User: The target is the arsenite efflux transporter metallochaperone ArsD from Halanaerobiales.

Target sequence: MEKIKISVYEPPMCCSSGVCGPDVDDQLVEFSQTVKKLKEEGYTVERNSMNHNPFAFQNNQAVLSQVNDSGTENLPIIEINGEILTIGEYASYEEIKAAADKI

Starting nanobody, numbered sequentially: QVQLQESGGGLVQPGGSLRLSCAASGFTYDPSSLSWVRQAPGEGREWVSGIDTSGDDTDYADSVKGRFTIARDNVKNTLYLLMDSLKSDDTAVYYCAKFVWILSGGRFILEVSWGQGTQVTVSS

This is the structural model for those sequences.
């Protein structure tokens, strides 16, 4: 299943785990667990943030257009094989798996 | 204008190590983000690693995580990439890149300055 690539575009963040100092972001903690499970199953998952991996945004005009239209409120954006799955929300493991299985 | 000059590339055997350097000229201190980006023959550019102005926030592509280390020296205006456990598919031209997000007319524009690149070849 290595042909399936899941690309995640995220707003500026301290870290992707959701645990940065005293504050815990439950959405990011849950999504990090989802990413770990997908990687263990053989999917390629790339997480790209505006402050750590801006080149990914520069190279994806559809994503950059969403950011320009509504600011960072349209992030996160999740793509599977270059096609947008979700805008403005993290997808669950089940949503990502179901979409990936239909490819 | 900011000029970025990479050095430290070369031919190395699999399992070997290299340290790449990127000297920034024309500035003493710059709050922008710095990255290493590579391009293998016949392929597009692949982001490798990035580091924020302070040097504390680092990130890596999964393909190099645990093998490569990014660092910066803000006194010398120099970016480093320490590459260990090199593999043949690390063969590429490695670019130093400086990124700044600019808000212009309500639009986010990424301005990028590129170095000239340094060749890394991993071959027995």
């Amino acid at each position: 299943m290595e042909k399936i690539k899941i690309s995640v575009y995220e707003p500026p963040m301290c870290c992707s785990s959701g645990v940065c100092g005293p504050d815990v972001d439950d959405q990011l903690v849950e999504f990090s667990q989802t990413v770990k499970k997908l990687k263990e199953e053989g999917y390629t998952v790339e997480r790209n943030s505006m402050n750590h991996n801006p080149f990914a945004f520069q190279n994806n005009q559809a994503v950059l257009s969403q950011v320009n239209d509504s600011g960072t409120e349209n992030l996160p954006i999740i793509e599977i094989n270059g096609e947008i799955l979700t805008i403005g929300e993290y997808a669950s493991y089940e949503e990502i798996k179901a979409a990936a299985d239909k490819i | 204008q900011v000029q970025l000059q990479e050095s430290g590339g070369g031919l190395v055997q699999p399992g070997g190590s290299l340290r790449l350097s990127c000297a920034a000229s024309g500035f003493t201190y710059d709050p922008s983000s710095l990255s290493w980006v590579r391009q293998a023959p016949g392929e597009g550019r692949e982001w490798v690693s990035g580091i924020d102005t302070s040097g504390d926030d680092t990130d890596y592509a999964d393909s190099v995580k645990g093998r490569f280390t990014i660092a910066r020296d803000n006194v010398k205006n120099t970016l480093y990439l320490l590459m260990d456990s090199l593999k043949s598919d690390d063969t590429a031209v490695y670019y130093c890149a400086k990124f700044v997000w600019i808000l212009s007319g309500g639009r986010f524009i990424l301005e990028v300055s590129w170095g000239q690149g340094t060749q890394v070849t991993v071959s027995s």

All structures and outcomes here are computed predictions, untested by experiment.

What does L110→Y in the binder's CDR3 do?

Advisor: It is predicted to be deleterious, so L110 stays. Neither this candidate nor the starting design can be placed reliably on the target, so contacts cannot explain the result.

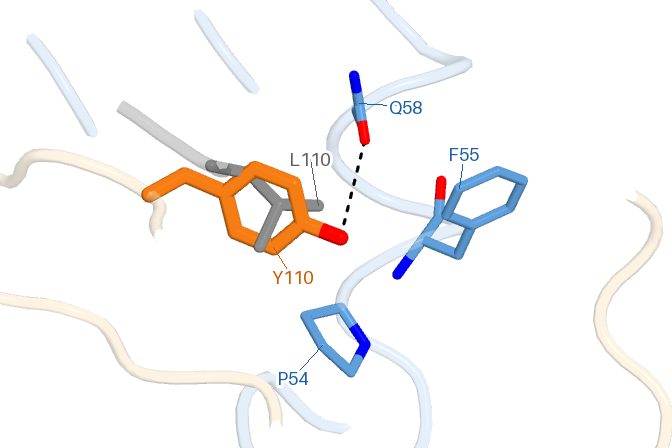
L110→Y near target P54, F55 and Q58, with the old side chain gray, the new one orange and target residues blue. These views use one predicted model apiece and draw its polar contacts as dashes; only those that persist from model to model count as bonds in the text.

User: What about W101→V, also in CDR3?

Advisor: The predicted effect is neutral, and W101 stays. The tryptophan's contacts are uncertain in the starting design. Valine rests against target M50 and P54, but brings no overall advantage.

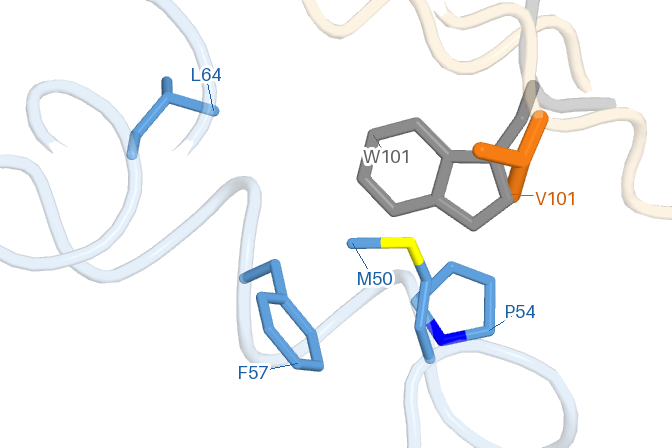
W101→V with target M50, P54, F57 and L64.

User: And F99→M in the same loop?

Advisor: This too is predicted to be neutral, so F99 remains. Methionine lies against target P54 and F55, with no dependable starting pose to compare it with.

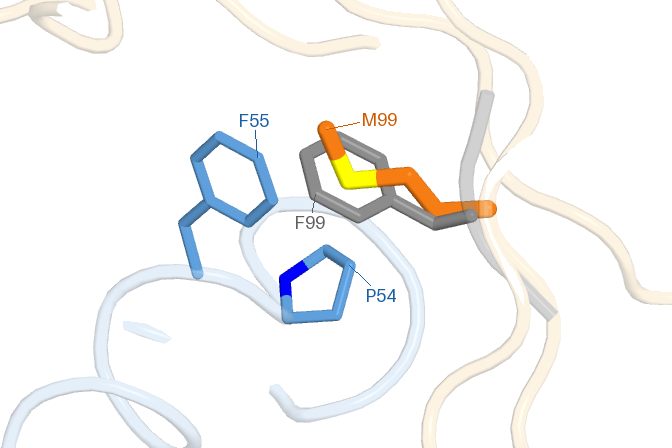
F99→M beside target P54 and F55.

User: How does S33→T in CDR1 fare?

Advisor: It is predicted to be strongly beneficial and gives the best design so far. Where the serine version has no settled placement, T33 hydrogen-bonds to the backbone of target N51 and packs against P54. Threonine keeps the hydroxyl and adds a methyl group, which may both orient that bond and supply nonpolar surface for the proline.

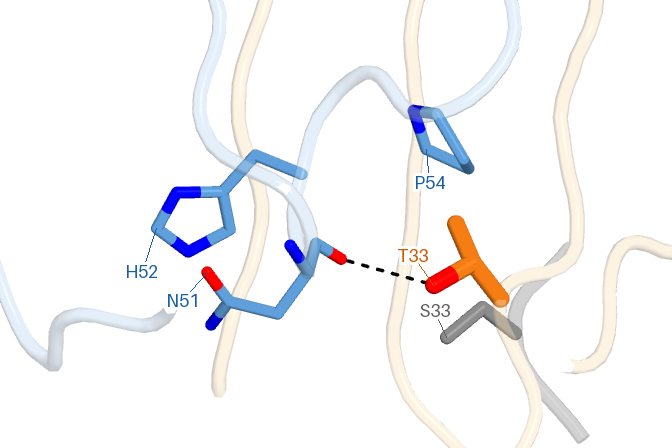
S33→T with target N51, H52 and P54.

User: With T33 in place, what does F108→L in CDR3 do?

Advisor: The predicted effect is positive, and L108 is carried forward. Phenylalanine contacts target M50, V67 and G71. Leucine gives up M50 but keeps the other two, along with the hydrogen bonds from its backbone to target N68. A smaller hydrophobic side chain may fit more comfortably beside those bonds.

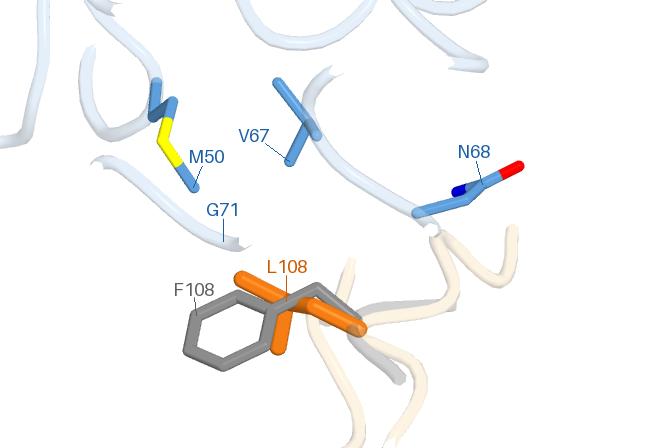
F108→L with target M50, V67, N68 and G71.

User: What about D59→N + F99→R, in CDR2 and CDR3?

Advisor: The pair is predicted to be strongly deleterious and is dropped. In the best design so far, D59 lies against target H52, and F99 against target P54 and F55. The candidate has no reliable pose. A charge on that nonpolar patch could be costly, but neither substitution is tested alone.

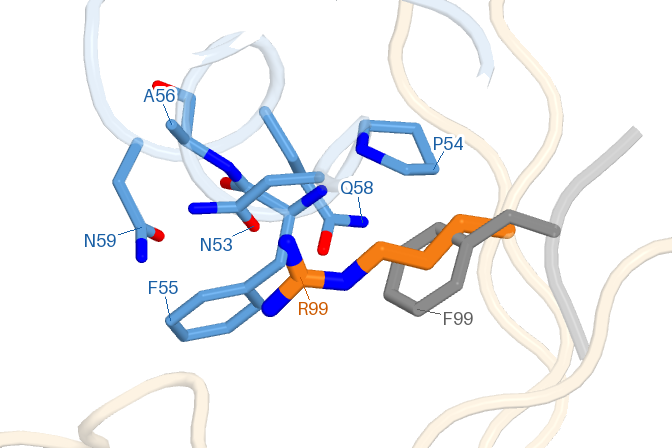
F99→R, overlaid on the earlier design's pose, near target P54, F55 and Q58.

User: And G50→A in CDR2, combined as G50→A + F99→R?

Advisor: Again the predicted effect is strongly negative, and neither is kept. Beforehand, G50 grazes target H52 and F99 covers target P54 and F55; afterwards the binder's placement is uncertain. Arginine is the shared suspect in these two candidates, although its partners may also contribute.

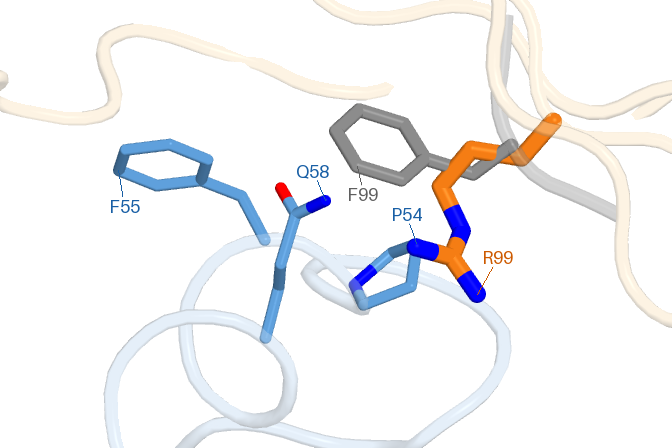
F99→R, overlaid on the earlier design's pose, with target P54, F55 and Q58.

User: What happens with L108→I?

Advisor: It is predicted to be neutral, so leucine stays. Isoleucine makes the same contacts with target V67 and G71 and the same backbone bonds to N68, suggesting that either branching pattern fits.

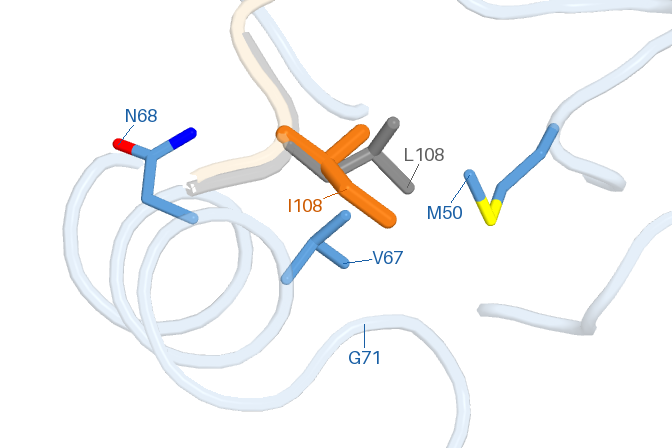
L108→I with target M50, V67, N68 and G71.

User: And L108→D?

Advisor: The predicted effect is negative, and leucine again stays. Aspartate touches target M50 as well as V67 and G71, but its backbone pairing shifts from N68 to V67. Binder I109 gains contact with target N68, while binder R107 loses its salt bridge to target D69. A carboxylate on this nonpolar surface probably makes the loop rearrange.

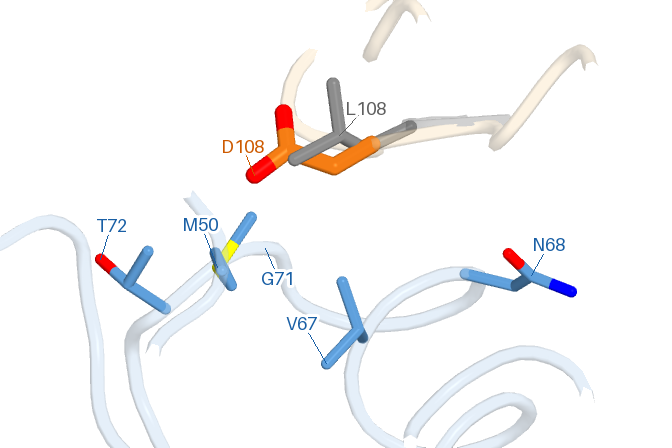
L108→D with target M50, V67, N68, G71 and T72.

User: How does L110→N compare?

Advisor: This candidate is predicted to be deleterious and is set aside. Leucine packs against target P54 and Q58, whereas asparagine hydrogen-bonds to Q58 and leaves P54. Binder D57 also loses its hydrogen bond to target H52, though it and binder T33 gain packing. The new polar bonds apparently do not replace leucine's hydrophobic contact.

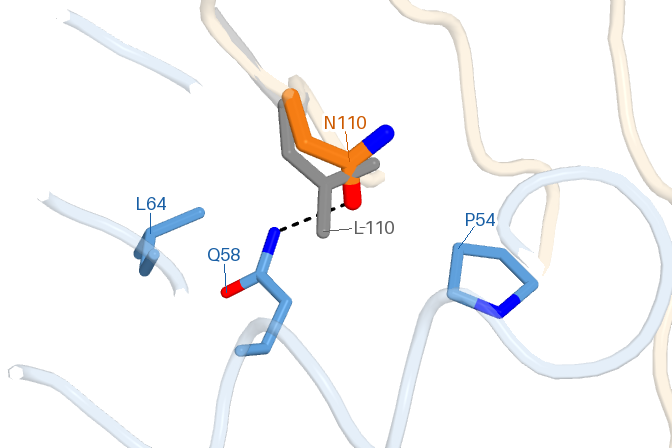
L110→N with target P54, Q58 and L64.

User: What about F99→Y + L108→R?

Advisor: Together they are predicted to be neutral, and neither is adopted. Tyrosine keeps the contacts with target P54 and F55 and adds packing and a hydrogen bond to Q58. Arginine retains target V67 and the backbone pairing with N68, but loses G71 and the other bond to N68. Elsewhere, binder D52 gains a hydrogen bond to target N51, and binder D57 loses one to target H52. Gains and losses may cancel.

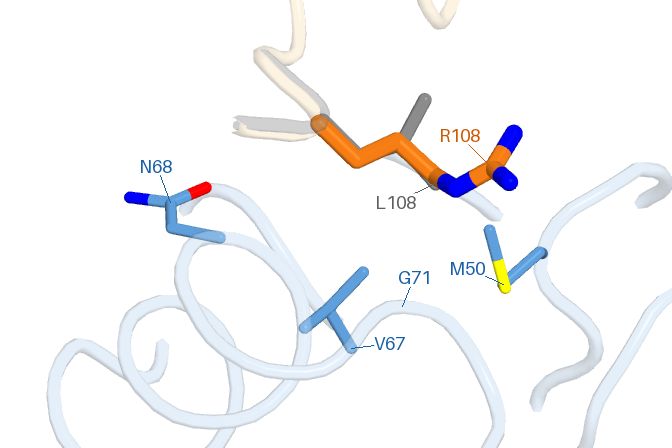
L108→R with target M50, V67, N68 and G71.

User: What does G50→R do in CDR2?

Advisor: Its predicted effect is strongly negative, so glycine stays. Glycine only brushes target H52, while arginine packs against it and hydrogen-bonds to its backbone. Binder D57 loses its own packing on that histidine, which suggests that the long, charged side chain crowds an existing arrangement.

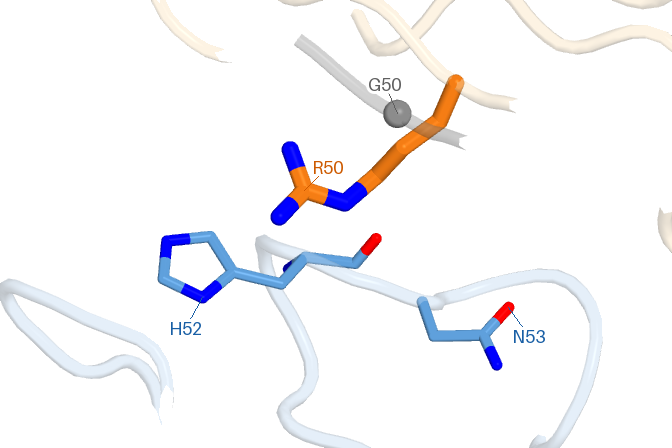
G50→R beside target H52 and N53.

User: And G50→Y?

Advisor: Tyrosine is predicted to be deleterious as well, though less so, and is not kept. It presses against target N51 and H52, where glycine hardly reaches H52. The added contact does not itself explain the result, but there may be little room for bulk here.

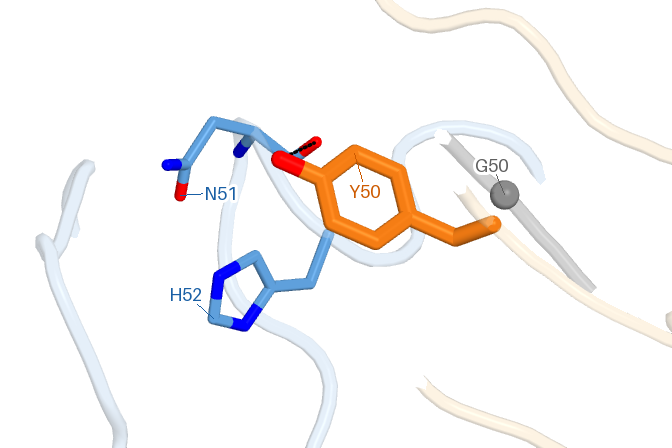
G50→Y beside target N51 and H52.

User: How about G55→D + V112→A, in CDR2 and CDR3?

Advisor: The pair is predicted to be beneficial and joins the best design so far. G55 has no consistent target contact, and aspartate just reaches target C14. Position 112 skims target Q58 with either side chain. Elsewhere, binder T33 gains packing on target N51 and H52, and binder D52 gains a hydrogen bond to N51, while binder D57 loses packing on H52. The benefit may be indirect, and cannot be assigned to either substitution.

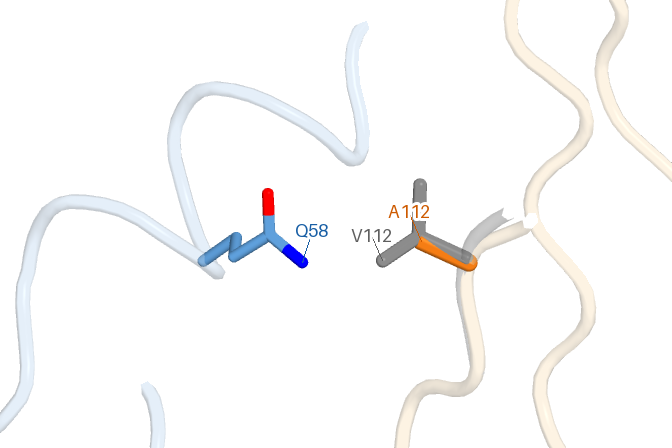
V112→A beside target Q58.

User: From there, what does D52→I + L110→W do, in CDR2 and CDR3?

Advisor: A strongly negative effect is predicted, and both are discarded. Isoleucine trades aspartate's hydrogen bond to target N51 for packing on N51 and H52. Tryptophan keeps leucine's contacts with target P54 and Q58, adds M50, F57 and L64, and hydrogen-bonds to N68. Binder W101 gains contact with target N51, but binder T33 loses its packing on N51 and H52. The extra bulk may shift the interface, though either substitution could be responsible.

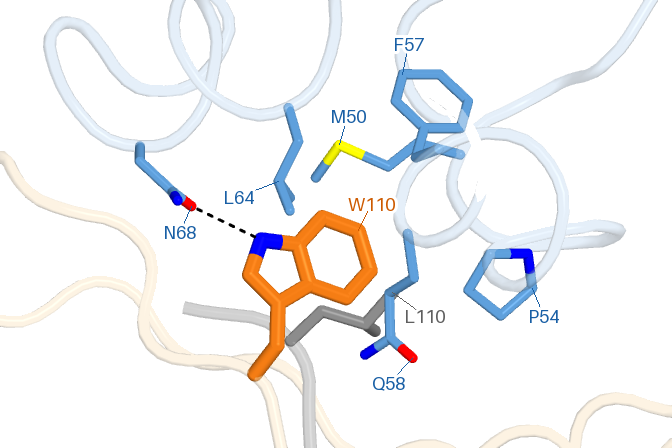
L110→W with target M50, P54, F57, Q58, L64 and N68.

User: What about D52→T alone?

Advisor: It is predicted to be neutral, so D52 remains. Threonine packs against target N51 instead of hydrogen-bonding to it, and binder D57 regains packing on target H52. That hydrogen bond therefore seems replaceable.

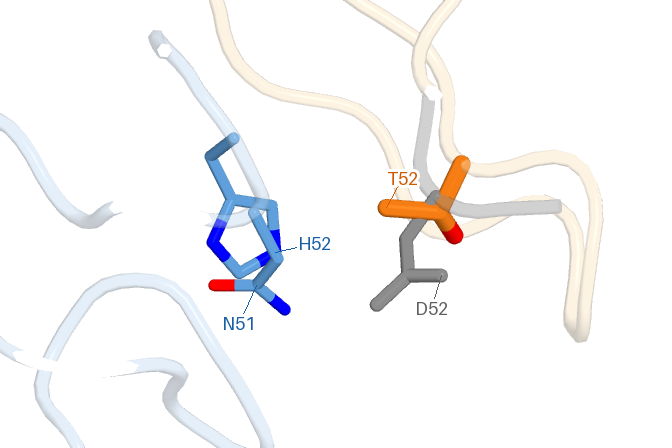
D52→T beside target N51 and H52.

User: And I109→V in CDR3?

Advisor: The predicted effect is negligible, and I109 stays. Both side chains make only glancing contact with target N68, so shortening this one probably changes little.

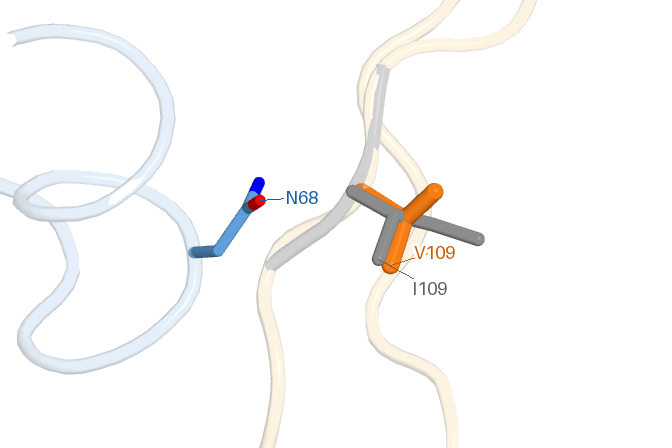
I109→V beside target N68.

User: Which design is best overall?

Advisor: The one carrying S33→T + G55→D + F108→L + V112→A. Their combined predicted effect is strongly positive relative to the start, and the interface is modelled with confidence.

Final sequence: QVQLQESGGGLVQPGGSLRLSCAASGFTYDPSTLSWVRQAPGEGREWVSGIDTSDDDTDYADSVKGRFTIARDNVKNTLYLLMDSLKSDDTAVYYCAKFVWILSGGRLILEASWGQGTQVTVSS

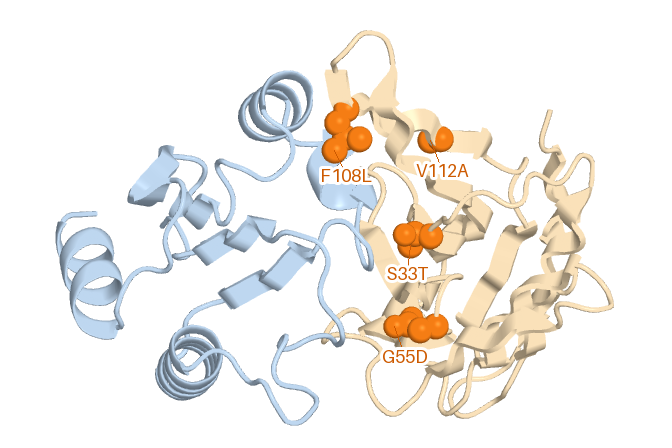
The final complex, with the target pale blue, the binder pale orange and side chains that differ from the start as orange spheres.

User: What does this target want from a binder?

Advisor: The predictions favor hydrophobic cover around target P54 and F55, with polar contacts alongside. Binder F99 meets both residues, and framework V37, R45, W47 and W114 surround F55. Binder W101 spans target M50, P54, F57, L64 and V67, although valine at 101, like methionine at 99, is neutral in the starting design.

The clearest preference is for threonine at binder position 33, bonding to the backbone of target N51. Leucine or isoleucine suits 108, whose backbone pairs with target N68 next to the salt bridge from binder R107 to target D69. Leucine is favored at 110 and glycine at 50, while 52 accepts aspartate or threonine. D55 and A112 are supported only as a pair.

The predictions argue against bulky residues at 50, aspartate at 108, tyrosine or asparagine at 110, the D52→I + L110→W combination, and probably arginine at 99. Several of these add contacts yet fare worse, so a side chain that fits its surroundings appears to matter more than one that touches more of the target.